Nanobody side chains at the surface of a HigA antidote protein

Target, a bacterial addiction module antidote protein of the HigA family: MWRTTMVTKTNAYPDVAIHPGEYLTEEIEARGISQKELARRMGRPLNAINEIINGKKSITAETALQLEEVMPEIPARFWLNLETDYQLTRALINKSTKAA

Starting nanobody (VHH): QLQLVETGGGLVKPGGSLRLSCVVSGFSVYRYPMAWVRQAPGKELEWVSSIFAMAGSTYYEDSVKGRFTISTDNAKNTLYLQMSSLKPEDTAVYYCARVKGLILGPGARYDHWGQGTQVTVSS

The predicted pose of the binder on its target:
């Protein structure tokens, strides 16, 4: 069964939800830091960082604070705002798809 | 093809106001951090303000706080800089730029620029 997303261009929400892990990937690449090195600096297992980056795990308040300790130019609330936007956008896309 | 086009510059008296616009095509101003950067004659580029609309974050250089407001209109894919209480020291070419990465203040890197718009604050 094939369904099409019905989000208009004048809608306040985007057509696709972007997980915060995509922005994290871009940031560490710009800094020349590997996922392994980020995990080491955060005191987290590499697998946990990999799951966040691949969109399998949400950014929690604890993770956001750990990110801020490693990258103090980016406040913890910034990461939580990205997570909130992702969850809301994804829910709205799902709602629009079911309404079709 | 990415394109950033600034408009709204001009000549204004001290204490006056201007609104700069940057119409963007090829990417979403909601999904990428954006900045205004200025260059006065004979001086280095100076970061002015940044916005990451998706993250709900705005940042301002100290000398413009309370006078300048950065915003976006996502439906028009347009970035704005509302400038008020303008001073002769604000005279510069103002550039719209896309930020590379998530450093949104001094030390930010930029991968795409507009052509700039001249703002002149003079009696």
């Amino acid at each position: 069964m094939w369904r099409t997303t019905m989000v208009t261009k004048t809608n306040a929400y985007p057509d696709v939800a972007i997980h915060p892990g995509e922005y994290l990937t871009e940031e560490i690449e710009a800094r020349g830091i590997s996922q392994k090195e980020l995990a080491r600096r955060m005191g987290r297992p590499l697998n946990a960082i990999n799951e966040i980056i691949n969109g399998k795990k949400s950014i929690t308040a604890e993770t956001a604070l750990q990110l801020e300790e490693v990258m103090p130019e980016i406040p913890a609330r910034f990461w939580l705002n990205l997570e909130t936007d992702y969850q809301l956008t994804r829910a709205l896309i799902n709602k629009s798809t079911k309404a079709a | 093809q990415l394109q950033l086009v600034e408009t709204g510059g001009g000549l204004v008296k001290p204490g006056g106001s201007l609104r700069l616009s940057c119409v963007v095509s090829g990417f979403s101003v909601y999904r990428y951090p954006m900045a205004w950067v200025r260059q006065a004659p004979g001086k280095e580029l100076e970061w002015v303000s940044s916005i990451f609309a998706m993250a709900g974050s705005t940042y301002y250089e100290d000398s413009v706080k309370g006078r300048f407001t950065i915003s976006t209109d996502n439906a028009k894919n347009t970035l704005y800089l509302q400038m008020s209480s303008l001073k002769p020291e604000d005279t510069a070419v103002y550039y719209c730029a896309r930020v590379k990465g998530l450093i949104l203040g001094p030390g930010a890197r930029y991968d795409h620029w507009g052509q700039g718009t001249q703002v002149t604050v003079s009696s």

The site is mostly helical. The target offers a largely hydrophobic patch of Ile18, Tyr23, Ile74, Phe78, Trp79 and Leu82, with acidic residues such as Glu26, Glu27 and Asp85 nearby. The starting binder meets it with Tyr30 and Arg31 in CDR1, Phe52, Met54, Ala55 and Ser57 in CDR2, and Leu102 and Leu104 in CDR3.

Numbering runs sequentially along each chain and follows no antibody scheme. Both chains have an Arg31, so I specify which one I mean. All structures and binding effects here come from computation, with nothing measured. Each candidate is built on the current lead, the best design so far, and compared with it.

1. F52M with L102I computes as negative for binding against the starting design. The binder's Phe52 rests on target Tyr23, Phe78 and Leu82, while its Leu102 lies against Tyr23, Glu27, Ile74, Phe78 and Trp79. Both replacements are hydrophobic too, so shape probably matters here. The candidate has no reliable pose, however, and neither edit can be singled out.

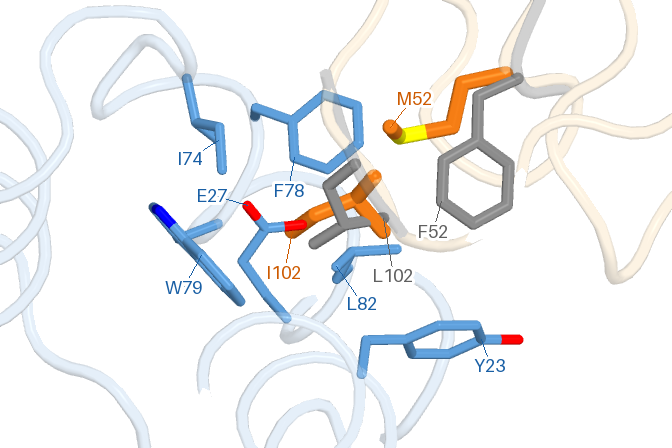
F52M and L102I laid onto the earlier pose near target Tyr23, Phe78 and Trp79, with old side chains in gray, new ones in orange and target residues in blue. Throughout, dashed lines are the polar contacts of just the one model drawn; the text follows the consensus of the predictions, so the two can differ.

2. According to the prediction, the G101L plus L104W variant binds worse than the current lead. In CDR3, Gly101 only grazes target Glu27, and Leu104 leans on target Phe78. Both edits add bulk, which may crowd the loop, but the model cannot place this candidate well enough to show that.

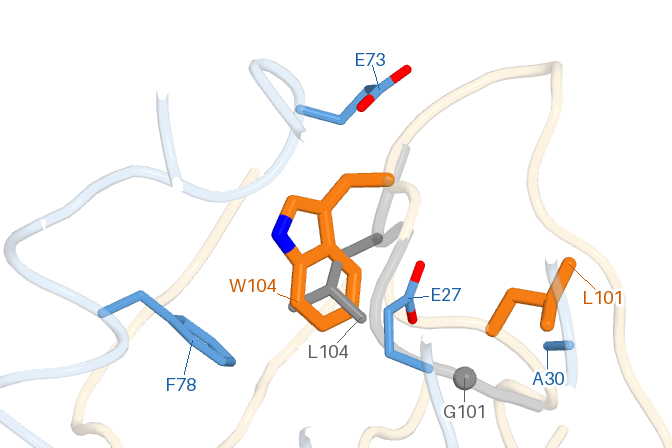
G101L and L104W laid onto the earlier pose, with target Glu27, Ala30, Glu73 and Phe78.

3. The candidate carrying F52V and L102H is predicted to be affinity-lowering. Valine has much less reach than the phenylalanine ring, and histidine brings polarity to the target patch around Tyr23, Ile74 and Trp79. Poorer hydrophobic packing is a plausible cause, though there is no trustworthy pose to check.

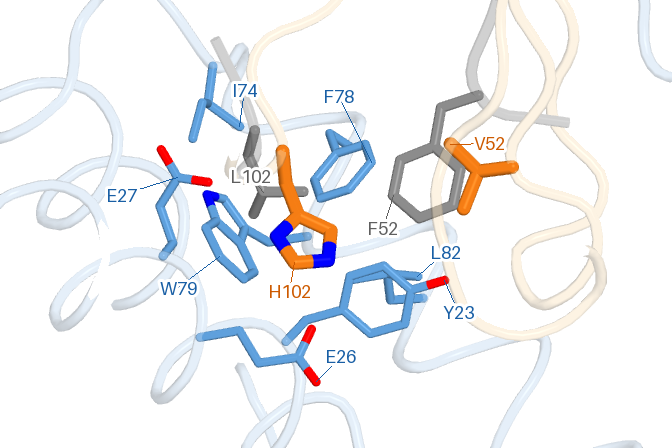
F52V and L102H with target Tyr23, Ile74, Phe78, Trp79 and Leu82.

4. Predicted affinity after M54L and S57A is greatly improved, and this candidate becomes the current lead. In CDR2, Met54 touches target Ile18, Tyr23 and Asp85, whereas Leu54 settles against Asn81, Leu82 and Asp85. Ala57 keeps serine's contact with target Phe78. Elsewhere, the binder's Gly26 backbone and Arg31 gain hydrogen bonds to target Tyr13 and Thr89 respectively, and its Tyr32 reaches Ile18. Some contacts go, including the bond from binder Tyr30 to Asp85. The less flexible leucine may fit the helix better, and alanine may suit an aromatic neighbour, but the credit belongs to the pair.

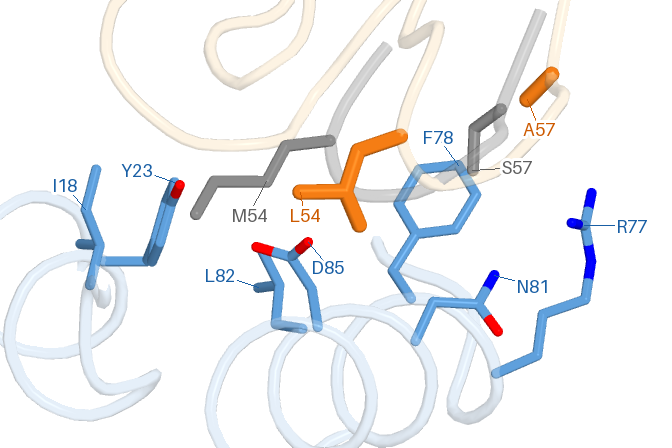
M54L and S57A with target Ile18, Tyr23, Phe78, Asn81, Leu82 and Asp85.

5. Computed against the current lead, R31K is roughly flat for binding and is not carried forward. The lead's Arg31, in CDR1, forms salt bridges with target Asp15 and Asp85. Lysine keeps the Asp85 bridge, the Ile18 packing and the hydrogen bonds to Tyr23 and Thr89, and trades Asp15 for a bond to the Val16 backbone. One long cation apparently stands in for another.

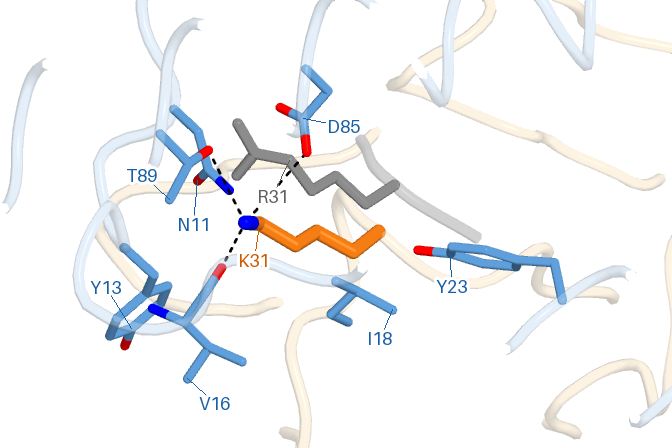
R31K with target Val16, Ile18, Tyr23, Asp85 and Thr89.

6. The R31Y variant is predicted to bind worse than the current lead. Tyrosine lies against target Pro14 and Ile18 and bonds to the Val16 backbone, but both salt bridges and the Thr89 bond disappear. The pose also moves, breaking the link from binder Gly26 to target Tyr13. The ring's packing seems too little to repay those losses.

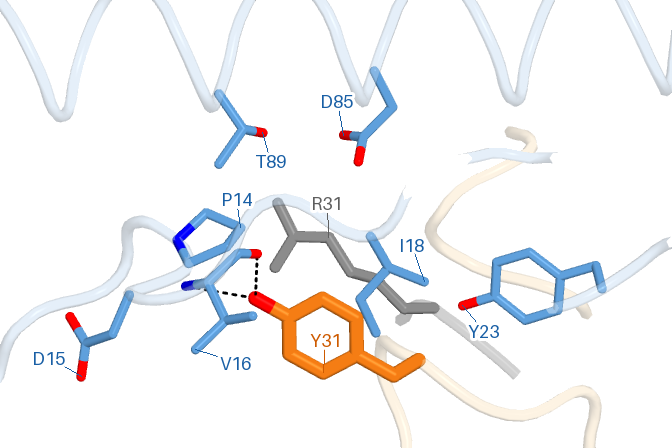
R31Y with target Pro14, Asp15, Val16, Ile18 and Asp85.

7. R31H with F52L is modelled as strongly affinity-lowering. The binder's His31 retains the packing on target Ile18 and the backbone bond to Tyr23, but has no salt bridges. Its Leu52 still touches target Phe78 but no longer Leu82, and the pose shifts. Thinning the contacts of two loops at once could explain the size of the drop.

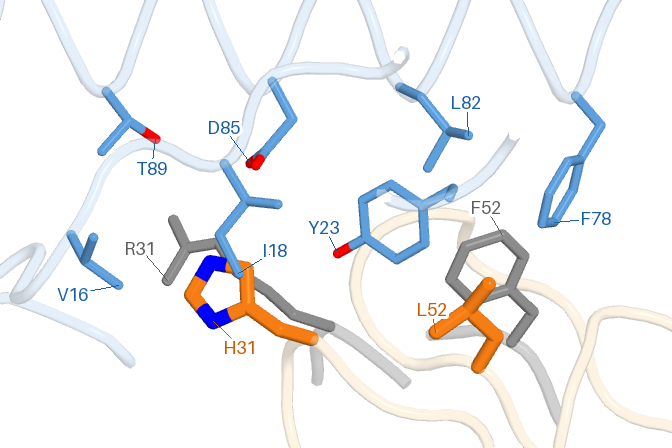
R31H and F52L with target Ile18, Tyr23, Phe78, Leu82 and Asp85.

8. After G101H, computed affinity is sharply reduced. The binder's Gly101 only brushes target Glu26 and Glu27, while histidine reaches Ala30. The binder repositions, and its Tyr32, Asn77 and Ile103 lose their respective contacts with target Ile18, Tyr13 and Glu73. I infer that glycine's small size or backbone freedom helps seat CDR3, so a position with little contact need not be spare room.

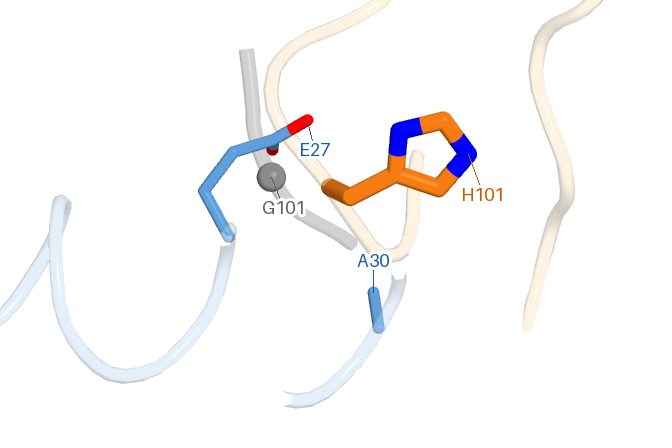
G101H with target Glu27 and Ala30.

9. R31H plus R109K computes as negative for binding. Histidine again gives up the bridges to target Asp15 and Asp85, although binder Tyr30 regains its Asp85 bond. In CDR3, Arg109 pairs with target Glu27 and rests on Ala30, close to the like charge of the target's Arg31. Lysine makes only a hydrogen bond to the Ala30 backbone. Losing ion pairs in both loops with little in return is a likely cost.

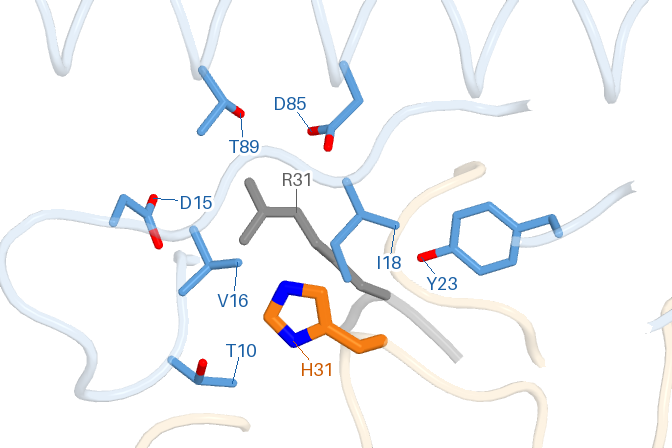
R31H with target Asp15, Ile18, Tyr23, Asp85 and Thr89.

10. By the prediction, the F52V plus L104I variant binds far worse than the current lead. The binder's Phe52 and Leu104 both contact target Phe78, and Phe52 also covers Leu82. Valine and isoleucine branch close to the backbone and may cover that surface poorly. With no dependable pose, this remains a guess from chemistry.

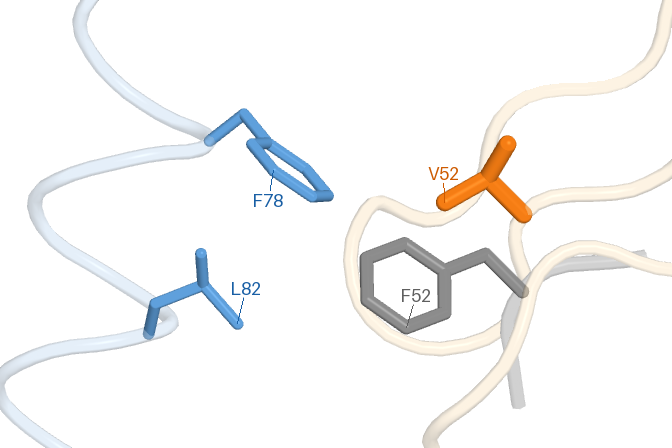
F52V with target Phe78 and Leu82.

11. The combination of R31H and F52S is predicted to be strongly affinity-lowering. It removes the arginine that pairs with target Asp15 and Asp85, and leaves a small polar group where a ring covers Phe78 and Leu82. The new contacts cannot be assigned with confidence. The result fits a need for binder Phe52, though that position is never edited alone.

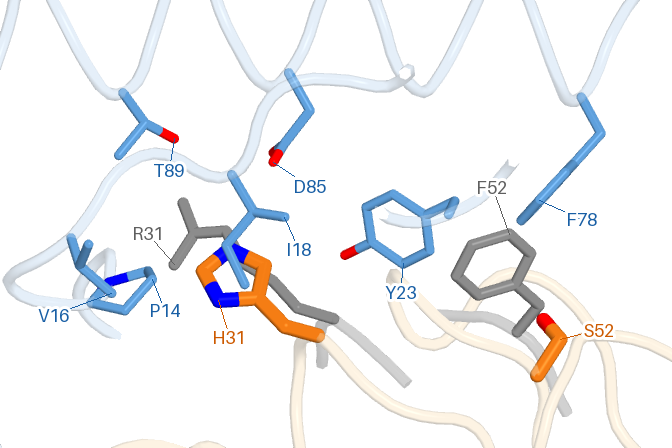
R31H and F52S with target Ile18, Tyr23, Phe78 and Asp85.

12. Modelled affinity after L54Q is greatly reduced. Glutamine hydrogen-bonds to target Tyr23 and Asp85 and still touches Leu82, but drops leucine's contact with Asn81. The pose shifts, and CDR1 loses its bonds to target Tyr13 and Thr89, along with the packing of binder Tyr32 on Ile18. Leucine's compact, nonpolar shape probably seats the binder in a way that new hydrogen bonds cannot make up for.

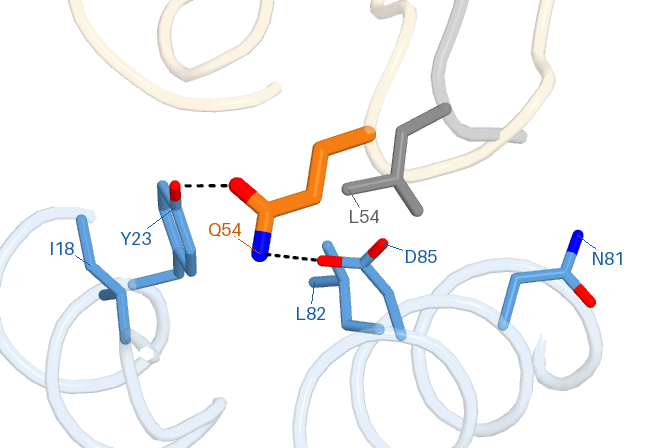
L54Q with target Tyr23, Asn81, Leu82 and Asp85.

13. Y30N with Y32F comes out negative for binding in the computation. The binder's Tyr30 has only a glancing contact with target Asp85, and asparagine finds no steady partner. Phenylalanine at 32 keeps tyrosine's packing on target Ile18. These small local changes explain little, so the cost may lie in contacts lost elsewhere, with target Tyr13 and Asn81.

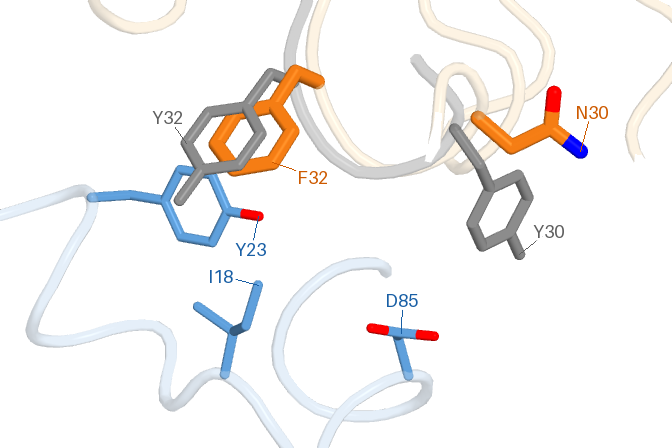
Y30N and Y32F with target Ile18, Tyr23 and Asp85.

14. The R31S plus R109S variant is expected to bind far worse than the current lead. The binder's Ser31 keeps only the backbone bond to target Tyr23, and Ser109 makes no lasting contact. The bridges to target Asp15, Asp85 and Glu27 vanish, as does these positions' packing on Ile18 and Ala30. Serine is presumably too short to offer a substitute.

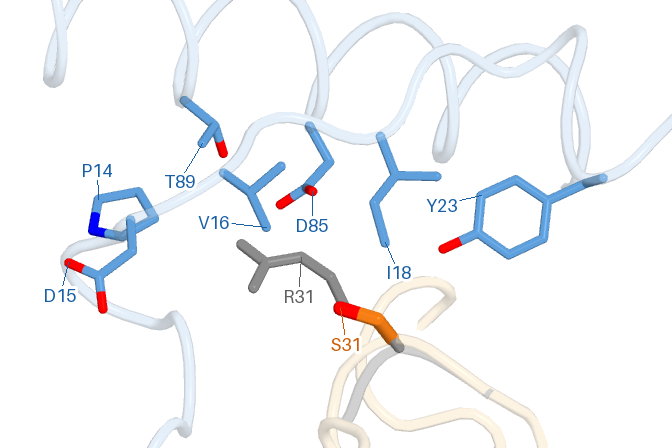
R31S with target Asp15, Ile18, Tyr23, Asp85 and Thr89.

15. R31H with Y32R is predicted to be affinity-enhancing, and both edits join M54L and S57A in the current lead. The binder's His31 loses the salt bridges but holds on to target Ile18 and Tyr23, and its Tyr30 bonds to Asp85 again. Binder position 32 exchanges packing on Ile18 for a salt bridge with target Glu26. Because R31H loses ground in its other pairings, that bridge is the likeliest source of the gain, but no candidate isolates Y32R.

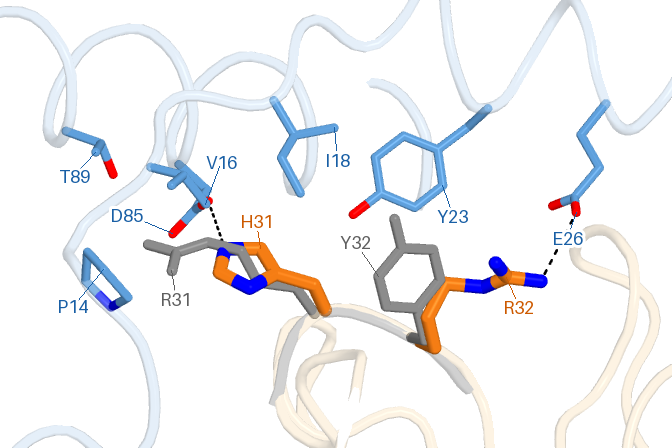
R31H and Y32R with target Ile18, Tyr23, Glu26 and Asp85.

16. With L102F and R109E, predicted affinity falls steeply. The lead's Leu102 nestles among target Tyr23, Ile74 and Trp79, where phenylalanine may be too large. Glutamate at 109 puts a negative charge where arginine pairs with target Glu27. Either could hurt, and the model gives no convincing pose to tell them apart.

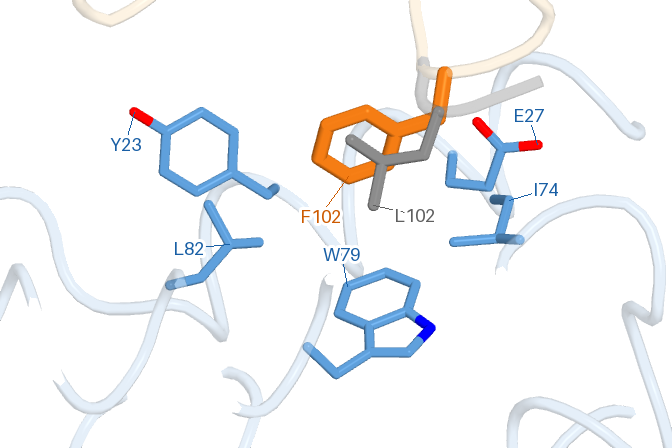
L102F with target Tyr23, Glu27, Ile74, Trp79 and Leu82.

17. G101R computes as strongly negative for binding. The lead's Gly101 makes a backbone hydrogen bond to target Glu26. Arginine instead pairs with Glu27 and touches Ala30, near the target's positively charged Arg31. Meanwhile binder Arg109 loses its own Glu27 bridge, and binder Lys100 comes off Glu26 and Ala30. The new side chain seems to displace its neighbours, which, like G101H, argues for glycine here.

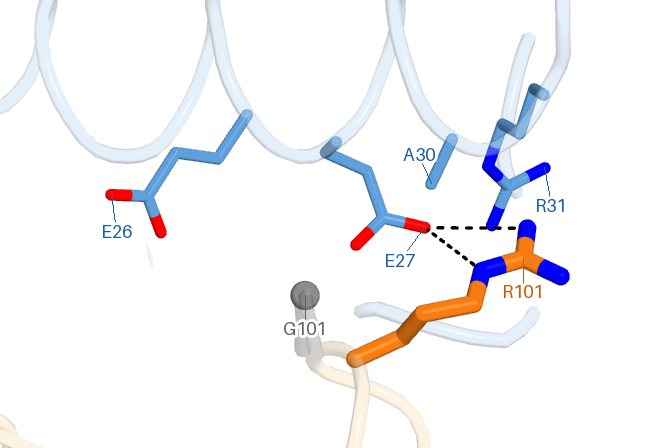
G101R with target Glu26, Glu27, Ala30 and Arg31.

18. According to the model, the H31V plus R109Y variant binds worse than the current lead. Valine preserves histidine's contacts with target Ile18 and Tyr23. Tyrosine gives up the Glu27 bridge and lies against target Ala30 and Arg31. The pose shifts, binder Lys100 and Ile103 gain contacts with target Glu29 and Ile74, and binder Tyr30 loses its Asp85 bond. This mixed exchange does not clearly explain the result.

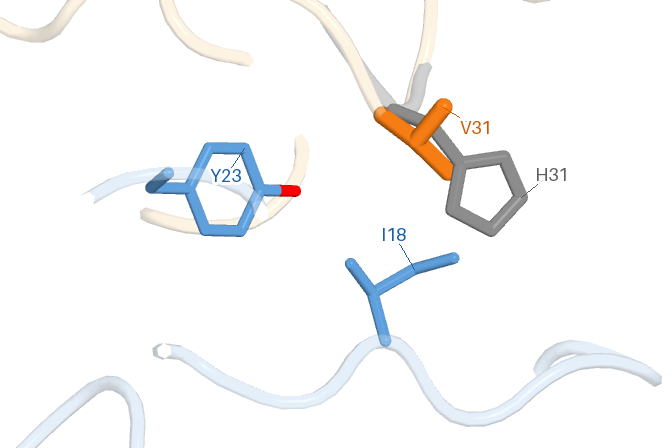
H31V with target Ile18 and Tyr23, the old binder laid onto the new pose.

19. R109W is modelled as affinity-enhancing and is carried forward. Tryptophan forgoes arginine's bridge to target Glu27 and packs against target Ala30 and Arg31, while binder Lys100 gains a salt bridge with target Glu29. A broad neutral ring probably suits the target's arginine better than a second positive charge does. Tyrosine makes similar contacts in candidate 18, so the difference could come from ring size or from the accompanying H31V.

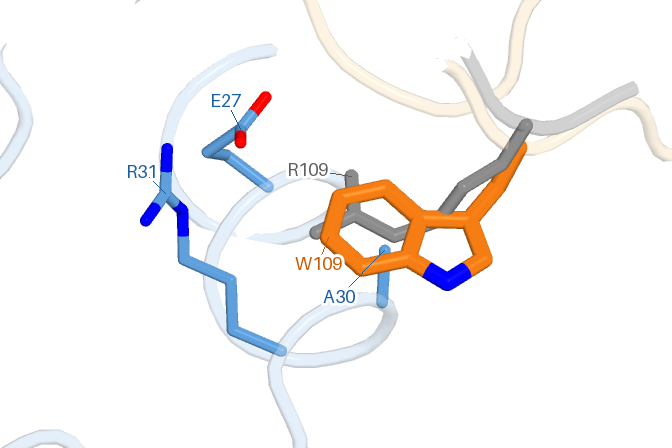
R109W with target Glu27, Ala30 and Arg31.

The best design overall is candidate 19, which carries R31H, Y32R, M54L, S57A and R109W. Its interface is modelled with confidence, and it is predicted to bind far better than the start.

Final sequence: QLQLVETGGGLVKPGGSLRLSCVVSGFSVYHRPMAWVRQAPGKELEWVSSIFALAGATYYEDSVKGRFTISTDNAKNTLYLQMSSLKPEDTAVYYCARVKGLILGPGAWYDHWGQGTQVTVSS

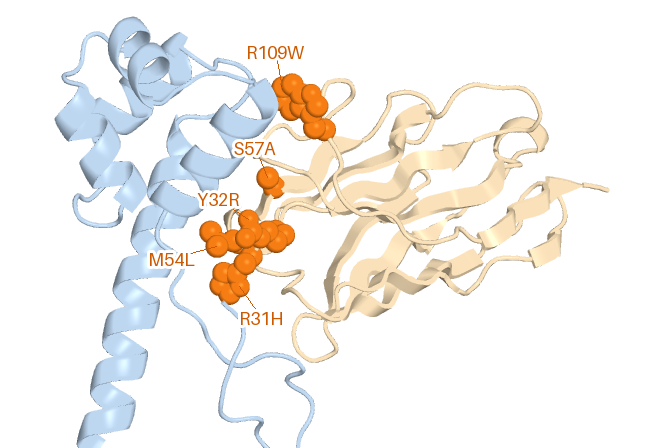
The whole final complex, with the target in pale blue, the binder in pale orange and side chains that differ from the start as orange spheres.

So what does this target want? At the centre, the predictions favor closely fitted hydrophobic side chains: binder Phe52 on target Phe78 and Leu82, binder Leu102 among Tyr23, Ile74 and Trp79, and binder Ala57 and Leu104 against Phe78. The evidence for those comes from paired edits. Single edits support binder Leu54, along target Asn81, Leu82 and Asp85, and glycine at binder position 101.

Around that centre, they favor positive charges that reach the target's acids, with binder Arg32 at Glu26 and binder Lys100 at Glu29, and tryptophan at binder position 109 beside the target's Ala30 and Arg31. Binder position 31 takes arginine or lysine, or histidine when Arg32 accompanies it. Each packs against target Ile18 and keeps a backbone bond to Tyr23.

The predictions argue against shrinking binder Phe52, reshaping Leu102 or Leu104, putting polar glutamine at 54, adding bulk at 101, or cutting both 31 and 109 down to serine. They also favor judging a new hydrogen bond or salt bridge by what it displaces, since L54Q and G101R each make new polar contacts and still lose heavily in predicted binding.